Designing a minibinder against an Hpt domain-containing protein

The target was an Hpt domain-containing protein from Pseudomonadota.

Target sequence: MTREVIALFRTDAVLRLDAIGEAIRSDDAQALSWASHALVGAAGNVGAVAMQSVGMALETHAKTGVVPVNATQQLERLRGYWEKTRAVLDNWL

Starting binder sequence: SKERIYFLLGAAYQSIKDNPELAKKLRDIVKRAFPDINGPEYKELIAYLEKNFPEFAKYLKENQ

Here is the predicted structure of the unmutated complex.
């Protein structure tokens, strides 16, 4: 049971990270704001504080109408934090 | 720990609720793990969710 539930978290997180990536490639600040907001919520549900911080910064910046120049770097940080979070969840249960 | 499991289920729903396919998969996981909806284990889960994750409790009751 717990492994199946963690797999759902993984699927959701990958979809949200991919949505951020697409928003950056499209230079779409509104899509970036929405995708970042969704990631912040998901990260909060599992206590992934570092992911929340980066996601909140991306969301805040994107709400000003621009995709940040460092957005790709921040996405790479988010992907790394997700891998650490997944490993913690795998060992937590 | 039963409480850890109940928390994981509630937190999972809060994370994935905007994706109906994932929500249905989570419901199916719950149905397999708690097959007797009149049993004490399912009732204990629902009581926990009503207090801590009321949206998930509502979802499960509406999608039995």
């Amino acid at each position: 049971m717990t492994r199946e539930v963690i797999a759902l978290f993984r699927t959701d997180a990958v979809l949200r990270l991919d949505a951020i990536g697409e928003a950056i490639r499209s230079d779409d600040a509104q899509a970036l704001s929405w995708a970042s907001h969704a990631l912040v919520g998901a990260a909060g549900n599992v206590g992934a504080v570092a992911m929340q911080s980066v996601g909140m910064a991306l969301e805040t910046h994107a709400k000003t109408g621009v995709v940040p120049v460092n957005a790709t770097q921040q996405l790479e940080r988010l992907r790394g934090y997700w891998e650490k979070t997944r490993a913690v969840l795998d060992n937590w249960l | 720990s039963k409480e850890r499991i109940y928390f994981l289920l509630g937190a999972a729903y809060q994370s994935i609720k905007d994706n109906p396919e994932l929500a249905k998969k989570l419901r199916d996981i719950v149905k397999r793990a708690f097959p007797d909806i009149n049993g004490p284990e399912y009732k204990e889960l629902i009581a926990y969710l009503e207090k801590n994750f009321p949206e998930f409790a509502k979802y499960l009751k509406e999608n039995q």

All structures and effects on binding described here were computed from a model of the interface, not measured.

Round 1 put R4V/A12V into the binder's first helix, and predicted binding was essentially unchanged. V4 lay against target W92 as the arginine had. V12 reached target V5 as well as F9, while binder L8 lost touch with F9. The starting sequence remained the working design.

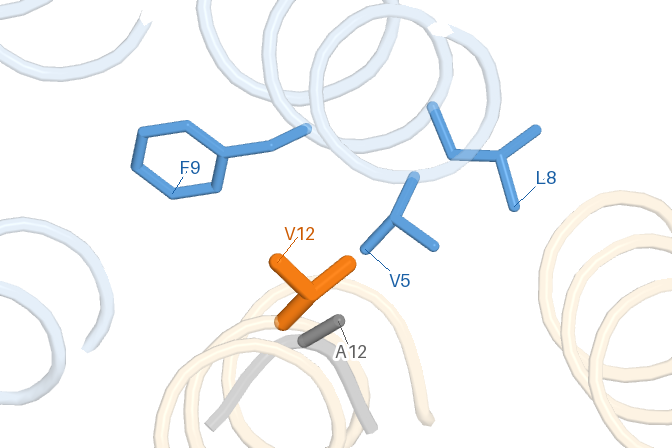
A12V with target V5, L8 and F9, showing the old side chain in gray, the new one in orange and target residues in blue. Only one of the repeated predictions is pictured each time, with dashes for its possible hydrogen bonds; the text goes by what most predictions agree on, which may be fewer bonds.

Round 2 tried S15E, further along that helix, which ranked lower and was dropped. The serine had packed against target F9 and hydrogen-bonded to D12, with a backbone hydrogen bond to target R16. The variant could not be placed reliably, though repulsion between glutamate and the acidic D12 is a plausible cause.

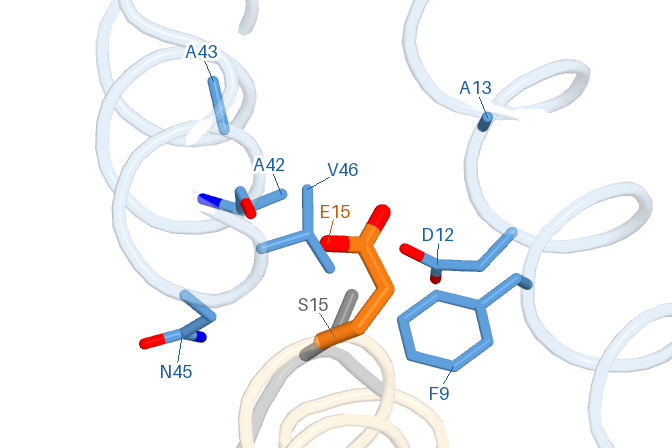
S15E among target residues including F9, D12, A42 and N45.

In round 3, A12V/F34Y gave stronger predicted binding and became the working design. Valine again spanned target V5 and F9, and binder L9 picked up V5 as binder L8 lost F9. Loop residue 34 only grazed target M1 with either ring. The added hydrophobic packing makes valine the likelier contributor, but neither substitution was tested alone.

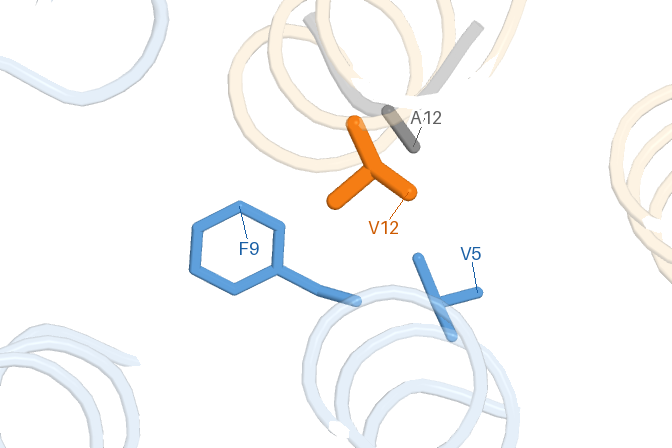
A12V beside target V5 and F9.

Round 4, Q14R in the first helix, ranked about level with the working design and was not kept. Glutamine had rested against target N45 and made a backbone hydrogen bond to it. Arginine also packed and hydrogen-bonded there, so its extra length and charge found no new partner.

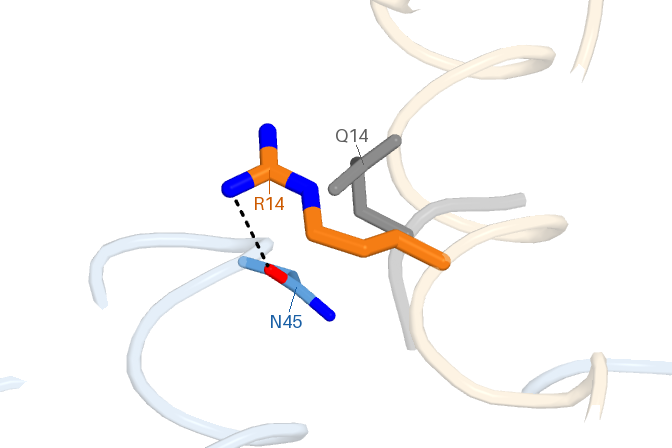
Q14R beside target N45.

Round 5 placed L22D/L26F in the second helix, and predicted binding was far weaker. Binder L22 had covered target T11 and D12, and L26 had covered target V5 and L8. The discarded variant had no dependable binding geometry. A carboxylate near D12 or a rigid ring in a space fitted to leucine could each have been responsible.

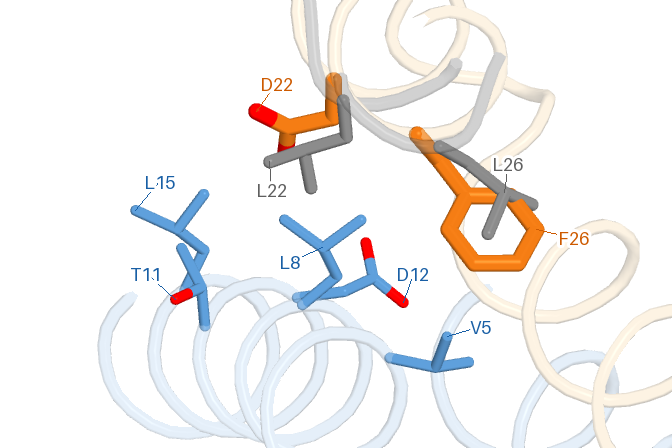
L22D/L26F laid onto the earlier design's pose, with target V5, L8, T11, D12 and L15.

With E41K/E44A in the third helix, round 6 ranked higher, and both substitutions were carried forward. Neither position held a consistent contact with the target before or after, so contacts do not explain the gain. Making the binder less negative may have suited a target surface bearing E4 and D12.

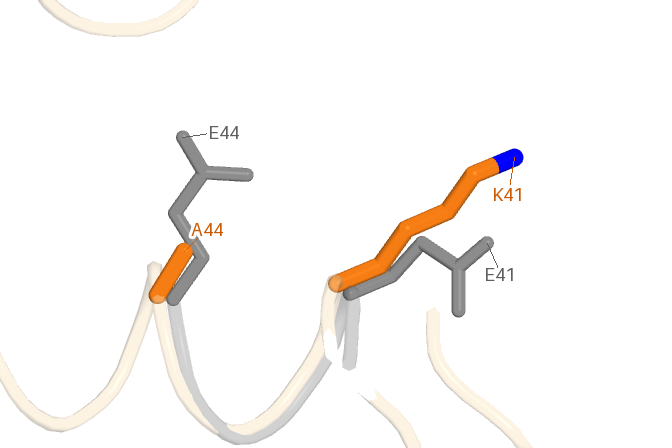
E41K/E44A, with no target residue near enough to be drawn.

Round 7 introduced R4P/Q14K, which was predicted to bind more weakly and was set aside. In the working design, R4 now hydrogen-bonded to the backbone of target W92 besides packing against that residue. Proline, which cannot donate such a bond, merely brushed target W92 and L93, and binder L8 lost target T2. K14 made closer contact with target N45 than glutamine had, pointing to position 4 as the likelier problem.

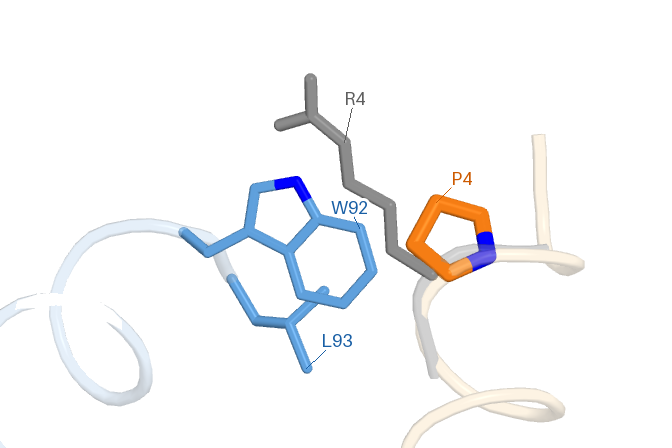
R4P next to target W92 and L93.

Round 8 combined V12L in the first helix with A33R in the second and ranked far lower. Leucine added target L8 to the valine's partners, and R33 stayed against target M1. However, binder L8 traded target T2 and I6 for F9, and binder L9 lost target V5. The larger leucine may have shifted the helix, though the arginine could also have been costly. Neither was retained.

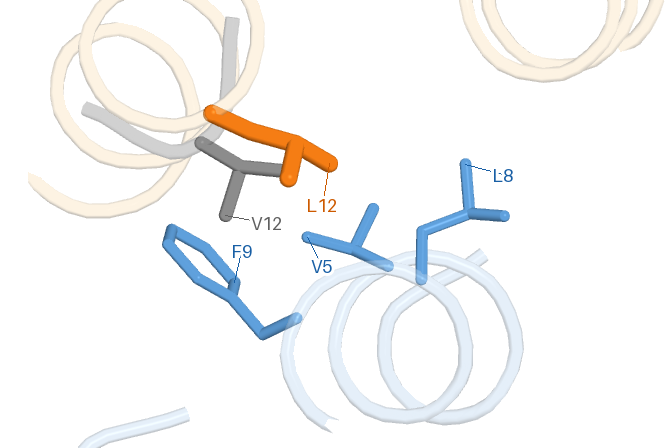
V12L with target V5, L8 and F9.

Predicted binding was far weaker for F7M/S15Y in round 9, so the working design stood. M7 kept the phenylalanine's contact with target W92. Y15 spread across target F9, D12, A13, R16, A42 and V46, but gave up the hydrogen bonds to D12 and R16. Broader packing may have been a poor exchange for those bonds, and losing the ring at binder position 7 may have added to the cost.

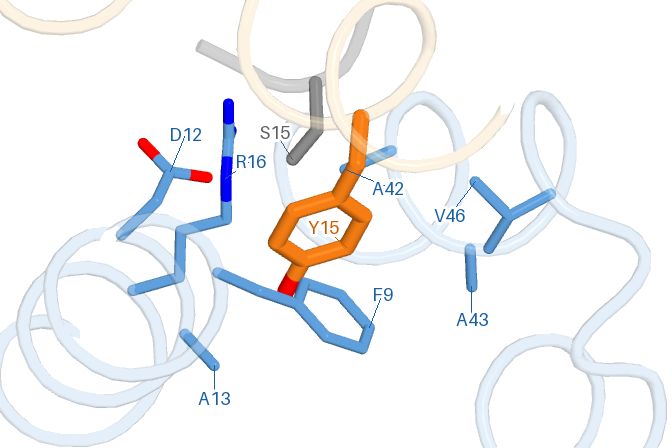
S15Y among target residues including F9, D12, R16, A42 and V46.

Round 10 tested R4Y/L26W, which ranked far lower and was discarded. It replaced the arginine bonded to target W92 and the leucine seated on target V5 and L8, and no trustworthy pose emerged. As in round 5, an aromatic residue at position 26 may have been too bulky, but both times it came with another substitution.

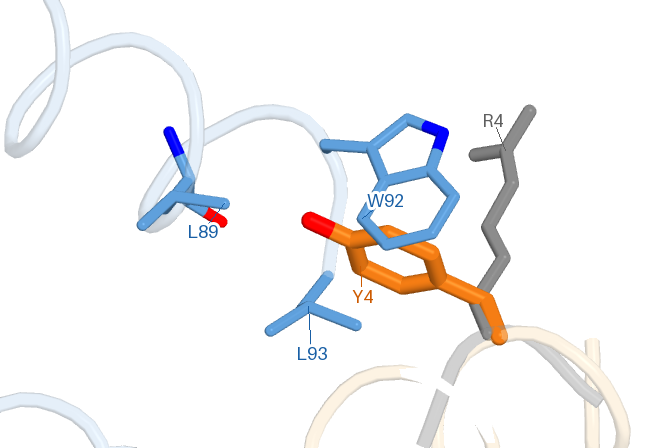
R4Y superimposed on the earlier design's pose, with target L89, W92 and L93.

The S15A/I16A variant of round 11 was predicted to bind far more weakly and was not kept. A15 preserved the packing against target F9 and A42 and the backbone bond to R16, but had no hydroxyl to offer target D12. A16 scarcely reached D12, where isoleucine had packed, and binder L8 lost target T2. Loosening both neighbouring holds on D12 probably accounts for the drop.

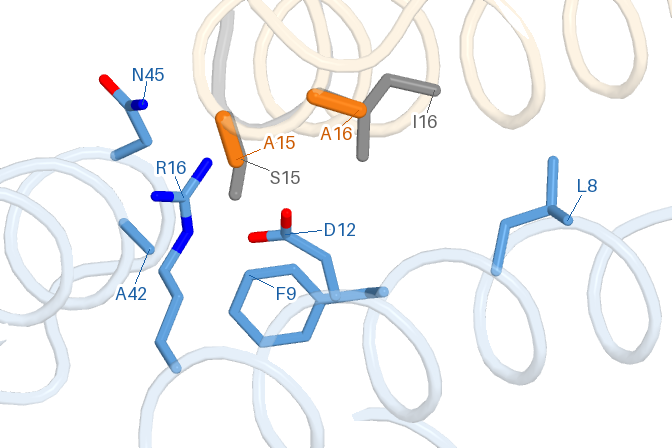
S15A/I16A with target residues including F9, D12, R16 and A42.

Round 12 made the single substitution I29Y in the second helix and ranked lower. Isoleucine had nestled among target M1, E4, V5 and L8. Tyrosine gained a hydrogen bond to the M1 backbone but lost L8, while binder A33 came off M1 and binder I5 gained target T2. The compact branched side chain apparently fitted better, and it stayed.

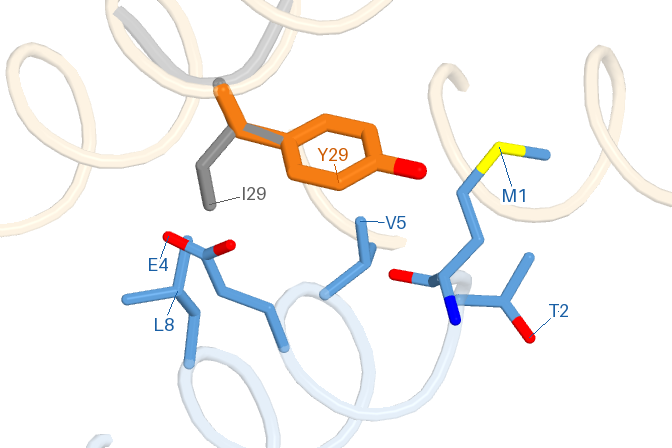
I29Y with target M1, T2, E4, V5 and L8.

In round 13, R4H/V12A made predicted binding far weaker and was rejected. Histidine lost the hydrogen bond to target W92 and hardly met that residue. Alanine left target F9 and only skimmed V5. Binder S15 also lost target A42, although binder L9 gained target M1. Both shortened side chains gave up contacts, so both may have contributed.

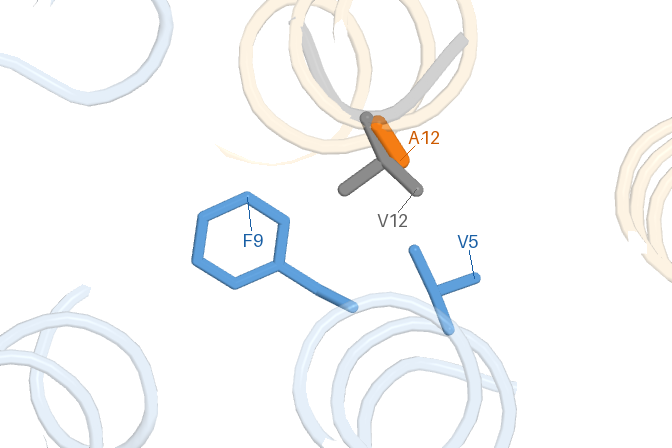
V12A beside target V5 and F9.

Round 14 paired N19L, in the loop after the first helix, with L22F; it ranked lower and was dropped. Residue 19 remained peripheral, glancing off target D12 and R16 instead of L15. F22 added target L8 and L15 to T11 and D12. Meanwhile target L8 exchanged binder I29 for I16, and target T2 exchanged binder L8 for I5. The ring may have disturbed the surrounding packing more than it added.

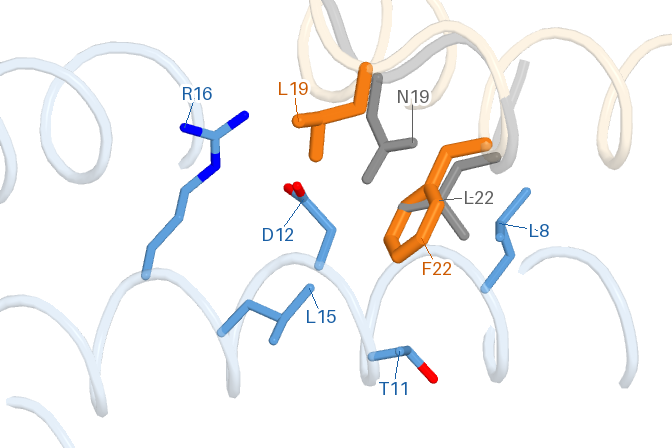
N19L/L22F with target L8, T11, D12, L15 and R16.

N19A/A33I ranked far lower in round 15 and was not adopted. Binder N19 had only a marginal contact with target L15, whereas A33 sat against target M1. The variant's placement was too uncertain to interpret. Together with round 8, it hints at limited room around position 33, though removing the asparagine could also have altered the loop.

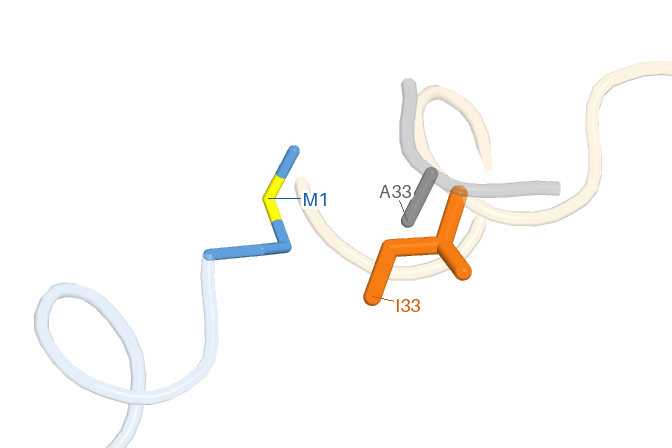
A33I beside target M1.

Round 16 brought in R4I/F7L, and predicted binding was far weaker, leaving the working design unchanged. I4 still touched target W92 but could not hydrogen-bond to its backbone, and L7 had no persistent contact where phenylalanine had met the same tryptophan. W92 seems to be best held by a long hydrogen-bond donor together with an aromatic ring.

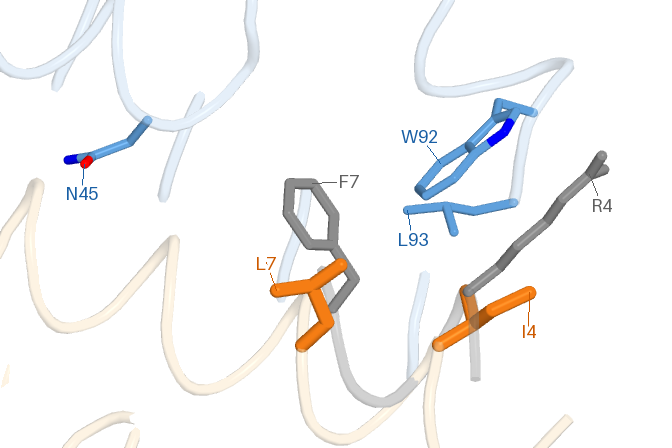
R4I/F7L with target N45, W92 and L93.

In round 17, S15N was predicted to bind more tightly and became the working design. Asparagine kept the backbone bond to target R16 and the packing against A42. It gave up target F9 and the bond to D12, hydrogen-bonding instead to target N45 and the backbone of A42. Binder V12 also lost F9, and target T2 passed from binder L8 to I5. The amide, able both to donate and to accept, apparently gained more than these shifts cost.

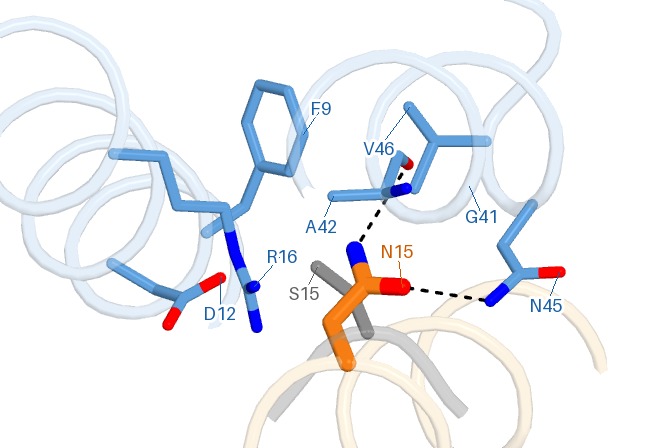
S15N among target residues including D12, R16, A42 and N45.

Round 18 tried N15T, which ranked lower and was not kept. Threonine retained the bonds to target R16 and N45 and regained F9, while target T2 returned from binder I5 to L8. It still packed against target A42 but missed the hydrogen bond to its backbone, suggesting that the longer reach of asparagine mattered.

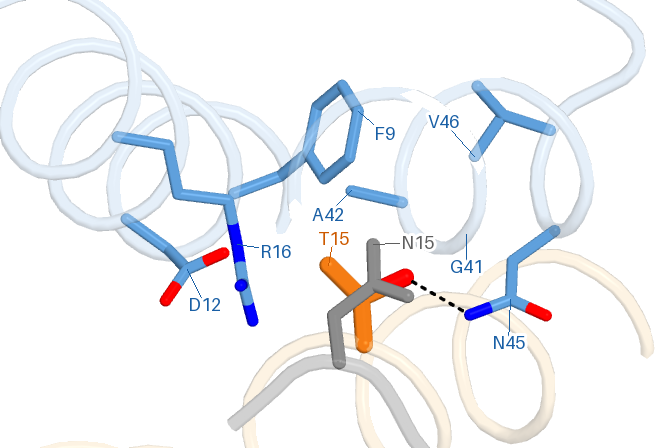
N15T among target residues including F9, R16, A42 and N45.

The best design was that of round 17, carrying A12V/S15N/F34Y/E41K/E44A. It ranked far higher than the start, and its interface was predicted with confidence.

Final binder sequence: SKERIYFLLGAVYQNIKDNPELAKKLRDIVKRAYPDINGPKYKALIAYLEKNFPEFAKYLKENQ

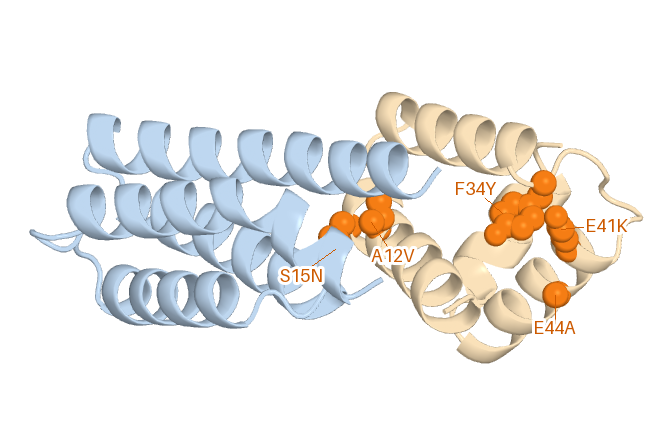
The final complex, with the target in pale blue, the binder in pale orange and side chains that differ from the start as orange spheres.

Against this target, the predictions favor a compact aliphatic surface over target M1, V5 and L8. Binder I5, L8, L9 and V12 supply it from the first helix, and L26, I29 and A33 from the second, with I16 and L22 resting against target D12. Polar contacts flank that surface. Asparagine was the best residue tried at binder position 15, linking target R16, A42 and N45. Binder R4 holds target W92, and binder R32 forms a salt bridge with target E4. Keeping binder F7 and the less acidic third helix also appears favorable, although neither is a direct contact in the final model.

The predictions disfavor glutamate at position 15 and tyrosine at 29. With less certainty, because the substitutions came in pairs, they also argue against replacing R4, going larger or smaller than valine at 12, putting tyrosine at 15, trimming 15 and 16 to alanine, placing an acid at 22, or adding bulk at 22, 26 or 33. Larger side chains often touched more of the target in designs that ranked lower, so a close fit and well-placed hydrogen bonds look like the better guide.